# An antibody Fv against a clostridial YlxR family protein

A glutamate sits in a loop of our target, a YlxR family protein from Clostridia, and in the starting model an antibody Fv surrounds it with backbone and side chains. Nothing here has been tested at the bench: the structures and all effects on binding are model predictions.

Target sequence: MCVACRQMKEKKELIKVTKPKEGPIQIDETGKLPGRGAYVCKNPDCVKKAKKARGFERAFKCALPEDLYEKLDEVAKDG

Starting Fv: VH: QVQLVQSGAEVKKPGSSVKVSCKASGGIFSILVISWVRQAPGQGLEWMGGILVQYGKANYAQKFQGRVTITADESTSTAYMELSSLRSEDTAVYYCARGRLGGGGGARPLKVWGQGTLVTVSS VL: AIRMTQSPSSVSASVGDRVTITCRASQGISDDLAWYQQKPGRAPKLLISTASKLQSGVPSRFSGGGSGRGFTLTISSLQLEDFATYYCQQTYSSVSTFGQGTKVEIK

Antibody residues are labelled HC (heavy chain) or LC (light chain) and numbered sequentially along each chain. Unlabelled residues belong to the target.

The glutamate is E29. It accepts hydrogen bonds from the backbone of HC G102 through HC G105 in CDR-H3 and forms a salt bridge with HC R108. Nearby, CDR-H1 lies against a helix bearing E70, K71, E74 and V75, while HC R98, HC R100 and HC K111 pair with D78. LC D31 and LC D32 pair with K12.

Each mutant is compared with the parent, meaning the best design so far.

## HC K57T

HC K57, in CDR-H2, has no lasting contact with the target. In the model, replacing it with threonine seems to leave affinity intact. The threonine makes no lasting contact either, so the lost charge probably has little to act on. The parent is unchanged.

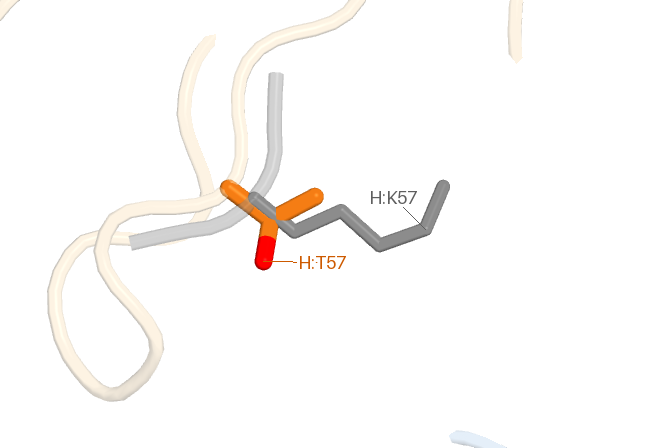
HC K57T, with no target residue near enough to draw; in all close-ups the old side chain is gray, the new one orange and target residues blue. Dashes in these pictures mark polar contacts in a single prediction; the discussion ignores those that don't recur across predictions.

## HC R100P

HC R100, in CDR-H3, lies against E74 and D78, forms salt bridges with both and hydrogen-bonds to the E74 backbone. Against the target, the proline form is predicted to perform on a par with the parent.

Proline only grazes E29 and D78, so the contacts do not explain the tie. Perhaps exposed salt bridges are worth little here, or a stiffer loop offsets their loss. The arginine stays.

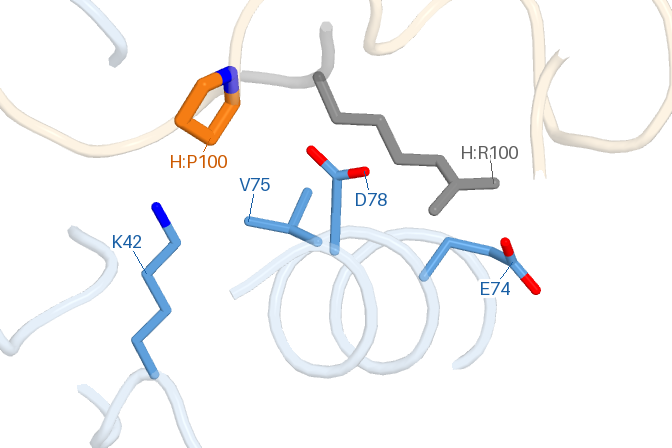
HC R100P with target K42, E74, V75 and D78.

## HC I31W

HC I31, in CDR-H1, rests on K71, E74 and V75 of the helix. Against the parent, the tryptophan mutant loses heavily on predicted affinity.

The model cannot place this mutant with confidence, so we have no new contacts to read. An indole ring may be too large for the space against the helix. We keep the parent.

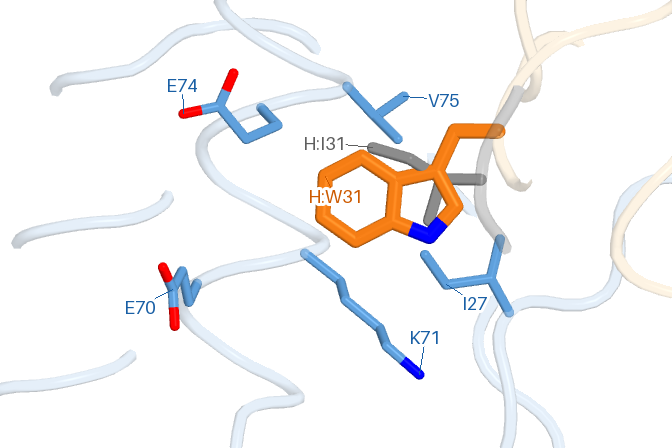
HC I31W with target I27, E70, K71, E74 and V75.

## HC Y55K

HC Y55, in CDR-H2, leans on E29 and hydrogen-bonds to the backbone of I27 and E29. The prediction for lysine here: no real change in binding.

The lysine merely brushes Q26. Meanwhile, the HC G104 backbone switches its hydrogen bond to the backbone of E29. The tyrosine's contacts appear dispensable, at least in this setting, but the mutation is not carried forward.

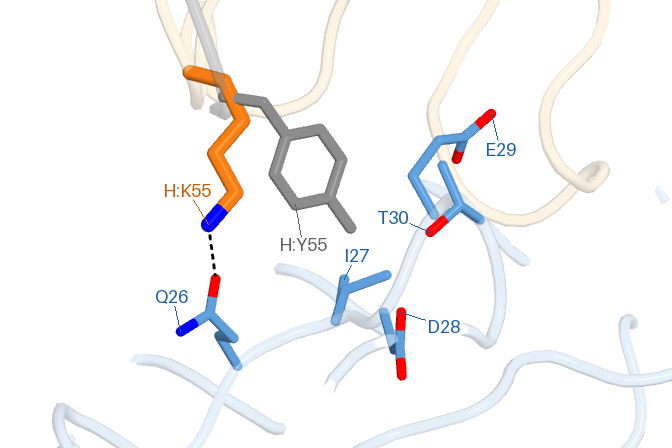
HC Y55K with target Q26, I27, D28, E29 and T30.

## HC G104Y

HC G104, in the CDR-H3 glycine run, contributes a backbone hydrogen bond to E29. There is reason, from the model, to expect that tyrosine here makes binding stronger.

The tyrosine lies against K11 and hydrogen-bonds to the backbone of K11 and L14, while its own backbone still engages E29. The likely benefit is that a ring with a polar tip reaches surface that glycine leaves unused. This mutant becomes the parent.

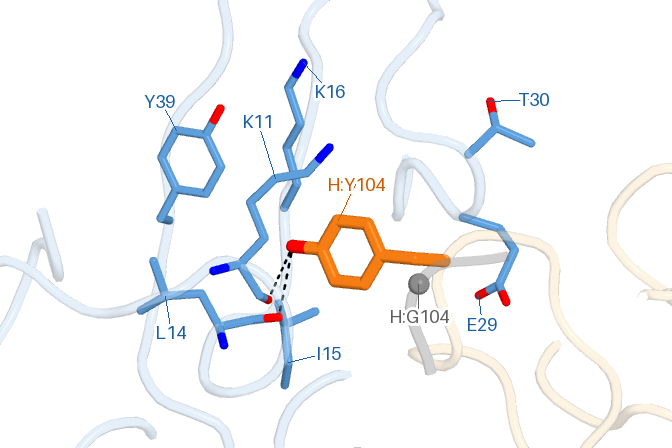
HC G104Y with target K11, L14, I15, K16, E29, T30 and Y39.

## HC I31D

Here HC I31, which touches K71, E74 and V75, becomes aspartate. Introduced into the parent, the mutation produces a large predicted loss in binding.

No reliable pose emerges. Aspartate might seem a partner for K71, but it would also put a negative charge beside E74 and remove nonpolar contact with V75. Together with the tryptophan result, this suggests that both size and polarity matter. The parent stands.

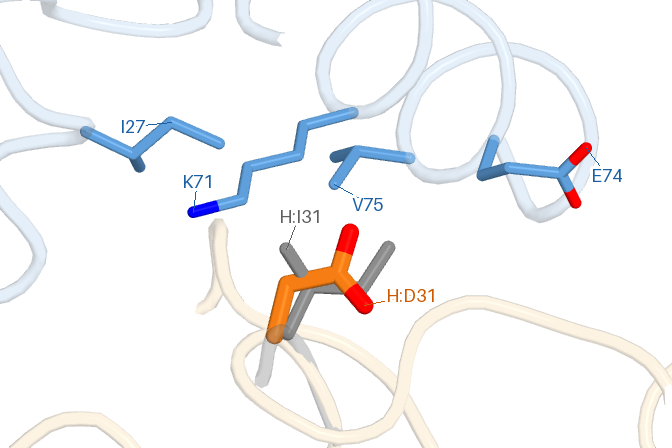
HC I31D with target I27, K71, E74 and V75.

## HC G103F

HC G103 hydrogen-bonds to E29 through its backbone. Phenylalanine here seems to leave predicted affinity about where it was.

The new residue only skims K12 and E29, and the interface shifts around it. HC Y55 moves from E29 onto L33, and HC L101 gains a backbone hydrogen bond to K42. However, HC I31 loses V75, and HC R100 loses its bond to the E74 backbone and approaches the like charge of K42. These changes may roughly cancel. The glycine stays.

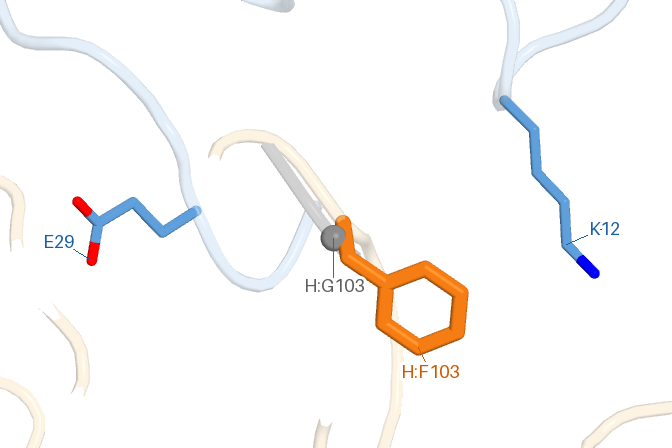
HC G103F with target K12 and E29.

## HC G105R

The backbone of HC G105 hydrogen-bonds to both the side chain and the backbone of E29. Against the target, the arginine form is predicted to perform worse than the parent.

Despite its complementary charge, the arginine finds no stable partner. The bonds made by HC G105 disappear, as does the one from the HC Y104 backbone to the E29 side chain. A side chain here probably disturbs the loop's fit around the glutamate. The mutation is dropped.

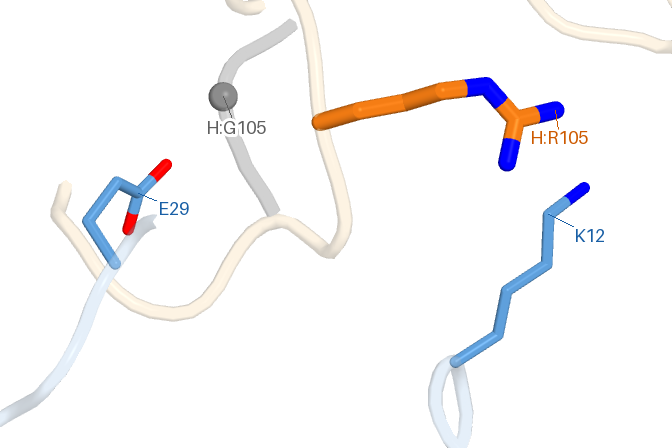
HC G105R with target K12 and E29.

## HC G105N

The same glycine, with its backbone bonds to E29, now becomes asparagine. Against the parent, this mutant loses on computed affinity.

Asparagine makes only glancing contact with E29 and T30, and the same backbone bonds vanish at HC positions 104 and 105. Since a long charged residue and a short neutral one behave alike, the loop probably needs glycine's small size or conformational freedom. The parent is retained.

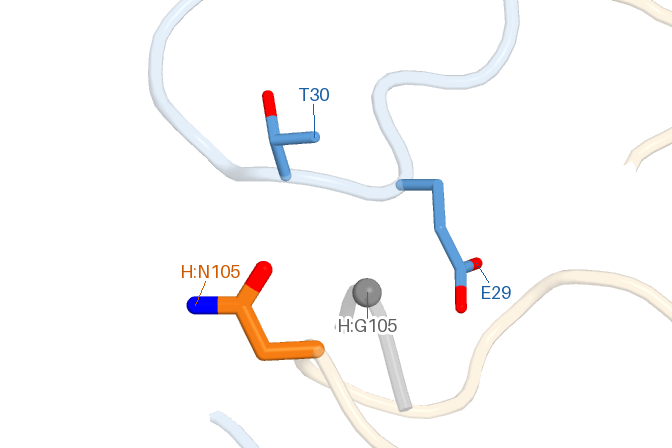
HC G105N with target E29 and T30.

## HC I31V

Valine trims one carbon from HC I31, which sits against K71, E74 and V75. The prediction for this mutant: a better binder.

Valine keeps K71 and V75 but no longer rests on E74, and HC Q54 loses its hydrogen bond to Q26. Lost contacts alone do not explain a gain. A snug space that suits a small nonpolar side chain would, however, fit the results for valine, tryptophan and aspartate. The new parent carries HC I31V and HC G104Y.

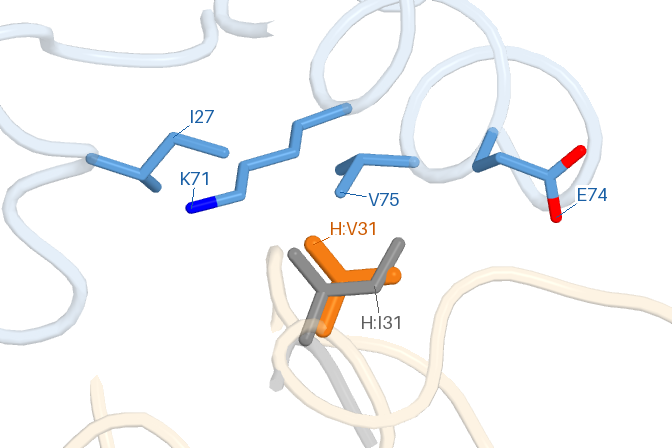
HC I31V with target I27, K71, E74 and V75.

## HC G102T

HC G102 hydrogen-bonds through its backbone to E29 and K42. The model gives reason to expect that threonine here makes binding much weaker.

Threonine bonds to E29 through both backbone and side chain, but gives up K42. HC Y104 and HC G105 gain bonds to the E29 backbone, and HC R108 regains its salt bridge with E29. Lost are the backbone bonds from HC Y104 to the E29 side chain and from HC R100 to D78. A branched residue may force the loop into a poorer arrangement that the new bonds cannot repay. We keep glycine.

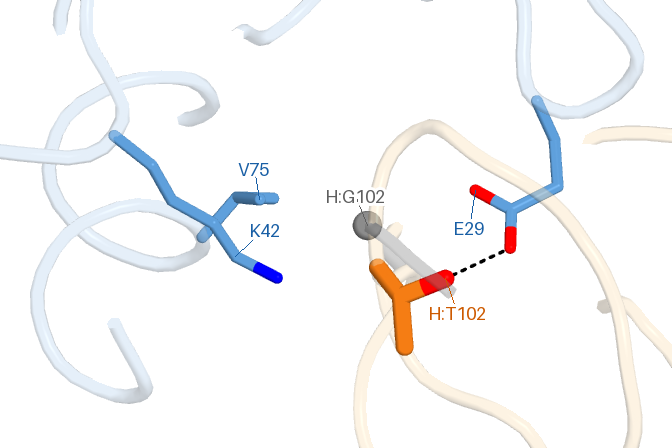
HC G102T with target E29, K42 and V75.

## HC Y104K

In the current parent, HC Y104 lies against K11, K12 and T30, hydrogen-bonds to the K11 backbone and engages E29 through its own backbone. Introduced here, lysine produces a predicted loss in binding.

The lysine scarcely reaches E29 and replaces none of the ring's contacts. The salt bridge between LC D32 and K12 also goes, along with the HC R100 backbone bond to D78. A flexible cation is probably a poor match for this lysine-rich patch. The tyrosine stays.

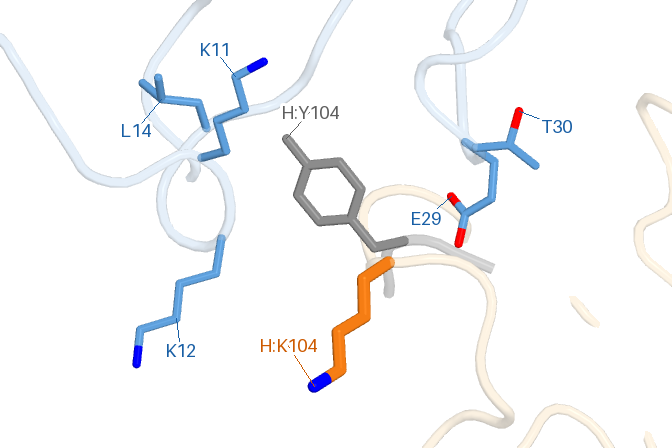
HC Y104K with target K11, K12, L14, E29 and T30.

## HC G103P

Proline now replaces HC G103, whose backbone bonds to E29. In the model, this seems to diminish affinity sharply.

The pose is too uncertain to interpret. Proline lacks an amide hydrogen to donate and restricts the backbone, and either property could disrupt the wrap around E29. The parent is unchanged.

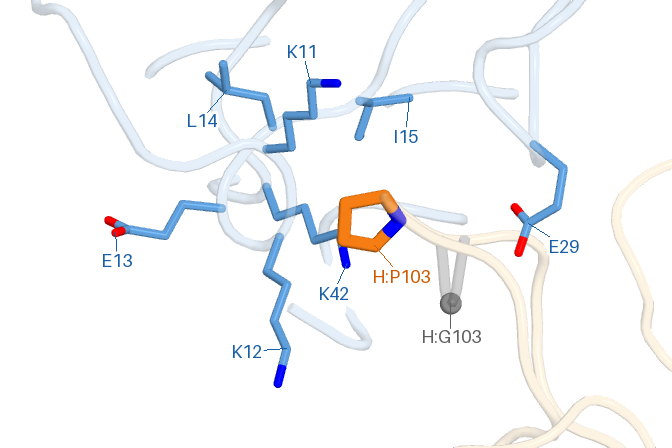
HC G103P, laid onto the parent's pose, with target K11, K12, E13, L14, I15, E29 and K42.

## HC G103S

Serine adds a small polar side chain to HC G103, the same backbone partner of E29. Against the target, this form is predicted to perform far worse than the parent.

Serine keeps that bond, and HC L52 and HC R108 regain contact with E29. However, HC Y104 loses its backbone bond to E29, and HC R100 loses its backbone bond to D78 and its packing against E74. Simple crowding is an inadequate explanation, because phenylalanine was tolerated in an earlier parent. The loop may rearrange differently for each residue, and the contacts do not settle why. Glycine is retained.

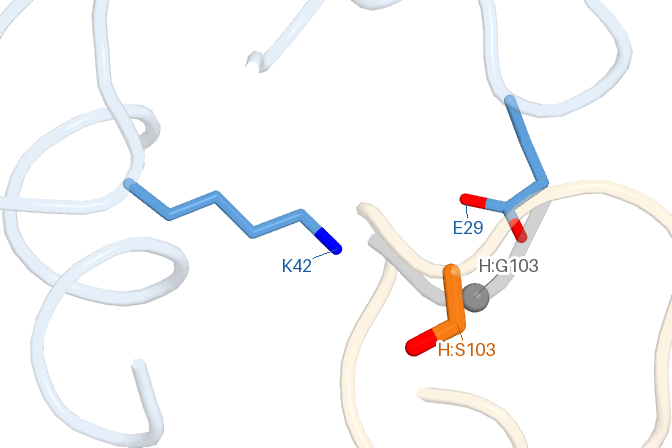
HC G103S with target E29 and K42.

## HC Y104W

Tryptophan enlarges the ring of HC Y104, which touches K11, K12 and T30 and bonds to the K11 backbone. Against the parent, this mutant wins on predicted affinity.

The tryptophan lies against K11, K16, T30 and G31, hydrogen-bonds to the backbone of K11 and L14, and preserves the backbone bond to E29. A broad ring that can also hydrogen-bond probably suits this patch, which fits tyrosine's advantage over both glycine and lysine. The mutation is kept.

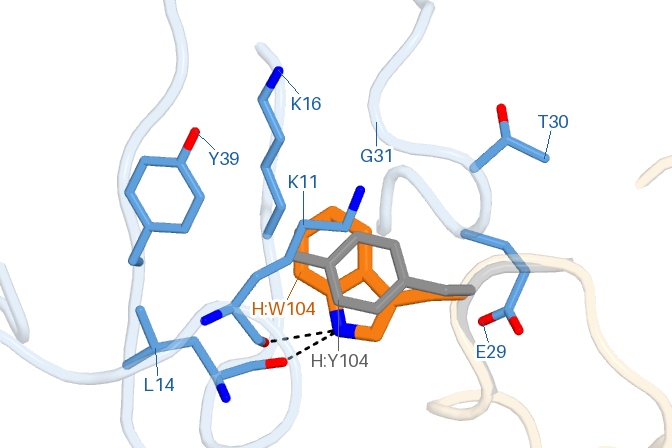
HC Y104W with target K11, L14, K16, E29, T30, G31 and Y39.

## The resulting design

The best design carries HC I31V and HC G104W, the latter reached by way of tyrosine. It is predicted to bind far better than the starting Fv, and its interface is modelled with confidence.

Final Fv: VH: QVQLVQSGAEVKKPGSSVKVSCKASGGIFSVLVISWVRQAPGQGLEWMGGILVQYGKANYAQKFQGRVTITADESTSTAYMELSSLRSEDTAVYYCARGRLGGWGGARPLKVWGQGTLVTVSS VL: AIRMTQSPSSVSASVGDRVTITCRASQGISDDLAWYQQKPGRAPKLLISTASKLQSGVPSRFSGGGSGRGFTLTISSLQLEDFATYYCQQTYSSVSTFGQGTKVEIK

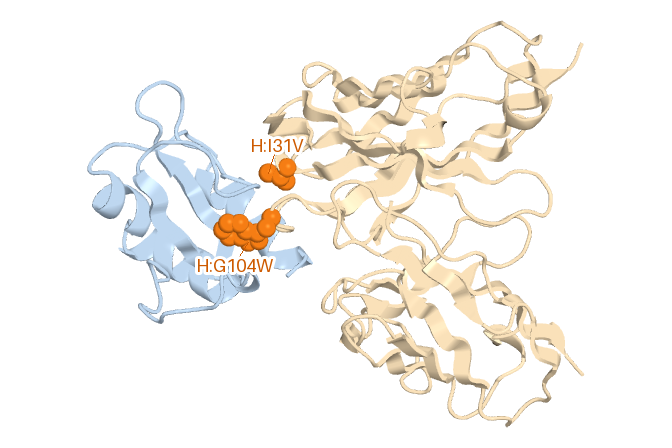
The whole final complex, with the target pale blue, the Fv pale orange and side chains that differ from the start as orange spheres.

## What this target wants from a binder

The predictions favor a loop that holds E29 with its backbone, with glycine at HC positions 102, 103 and 105. Avoid threonine at the first, proline or serine at the second, and arginine or asparagine at the third. Phenylalanine at HC 103 is tolerated but brings no predicted gain.

At HC 104 they favor a large aromatic residue able to hydrogen-bond, ideally tryptophan, and disfavor lysine. At HC 31 they favor a small nonpolar residue against K71 and V75, with valine ahead of isoleucine and both well ahead of tryptophan or aspartate.

The final model also retains basic residues around D78 and the LC D31 and LC D32 salt bridges with K12, though of these only HC R100 was mutated. That position, like HC 55 and HC 57, accepts the one substitution tried. The predictions therefore put the priority on the backbone fit around E29, the aromatic ring beside K11 and a compact nonpolar contact with the helix.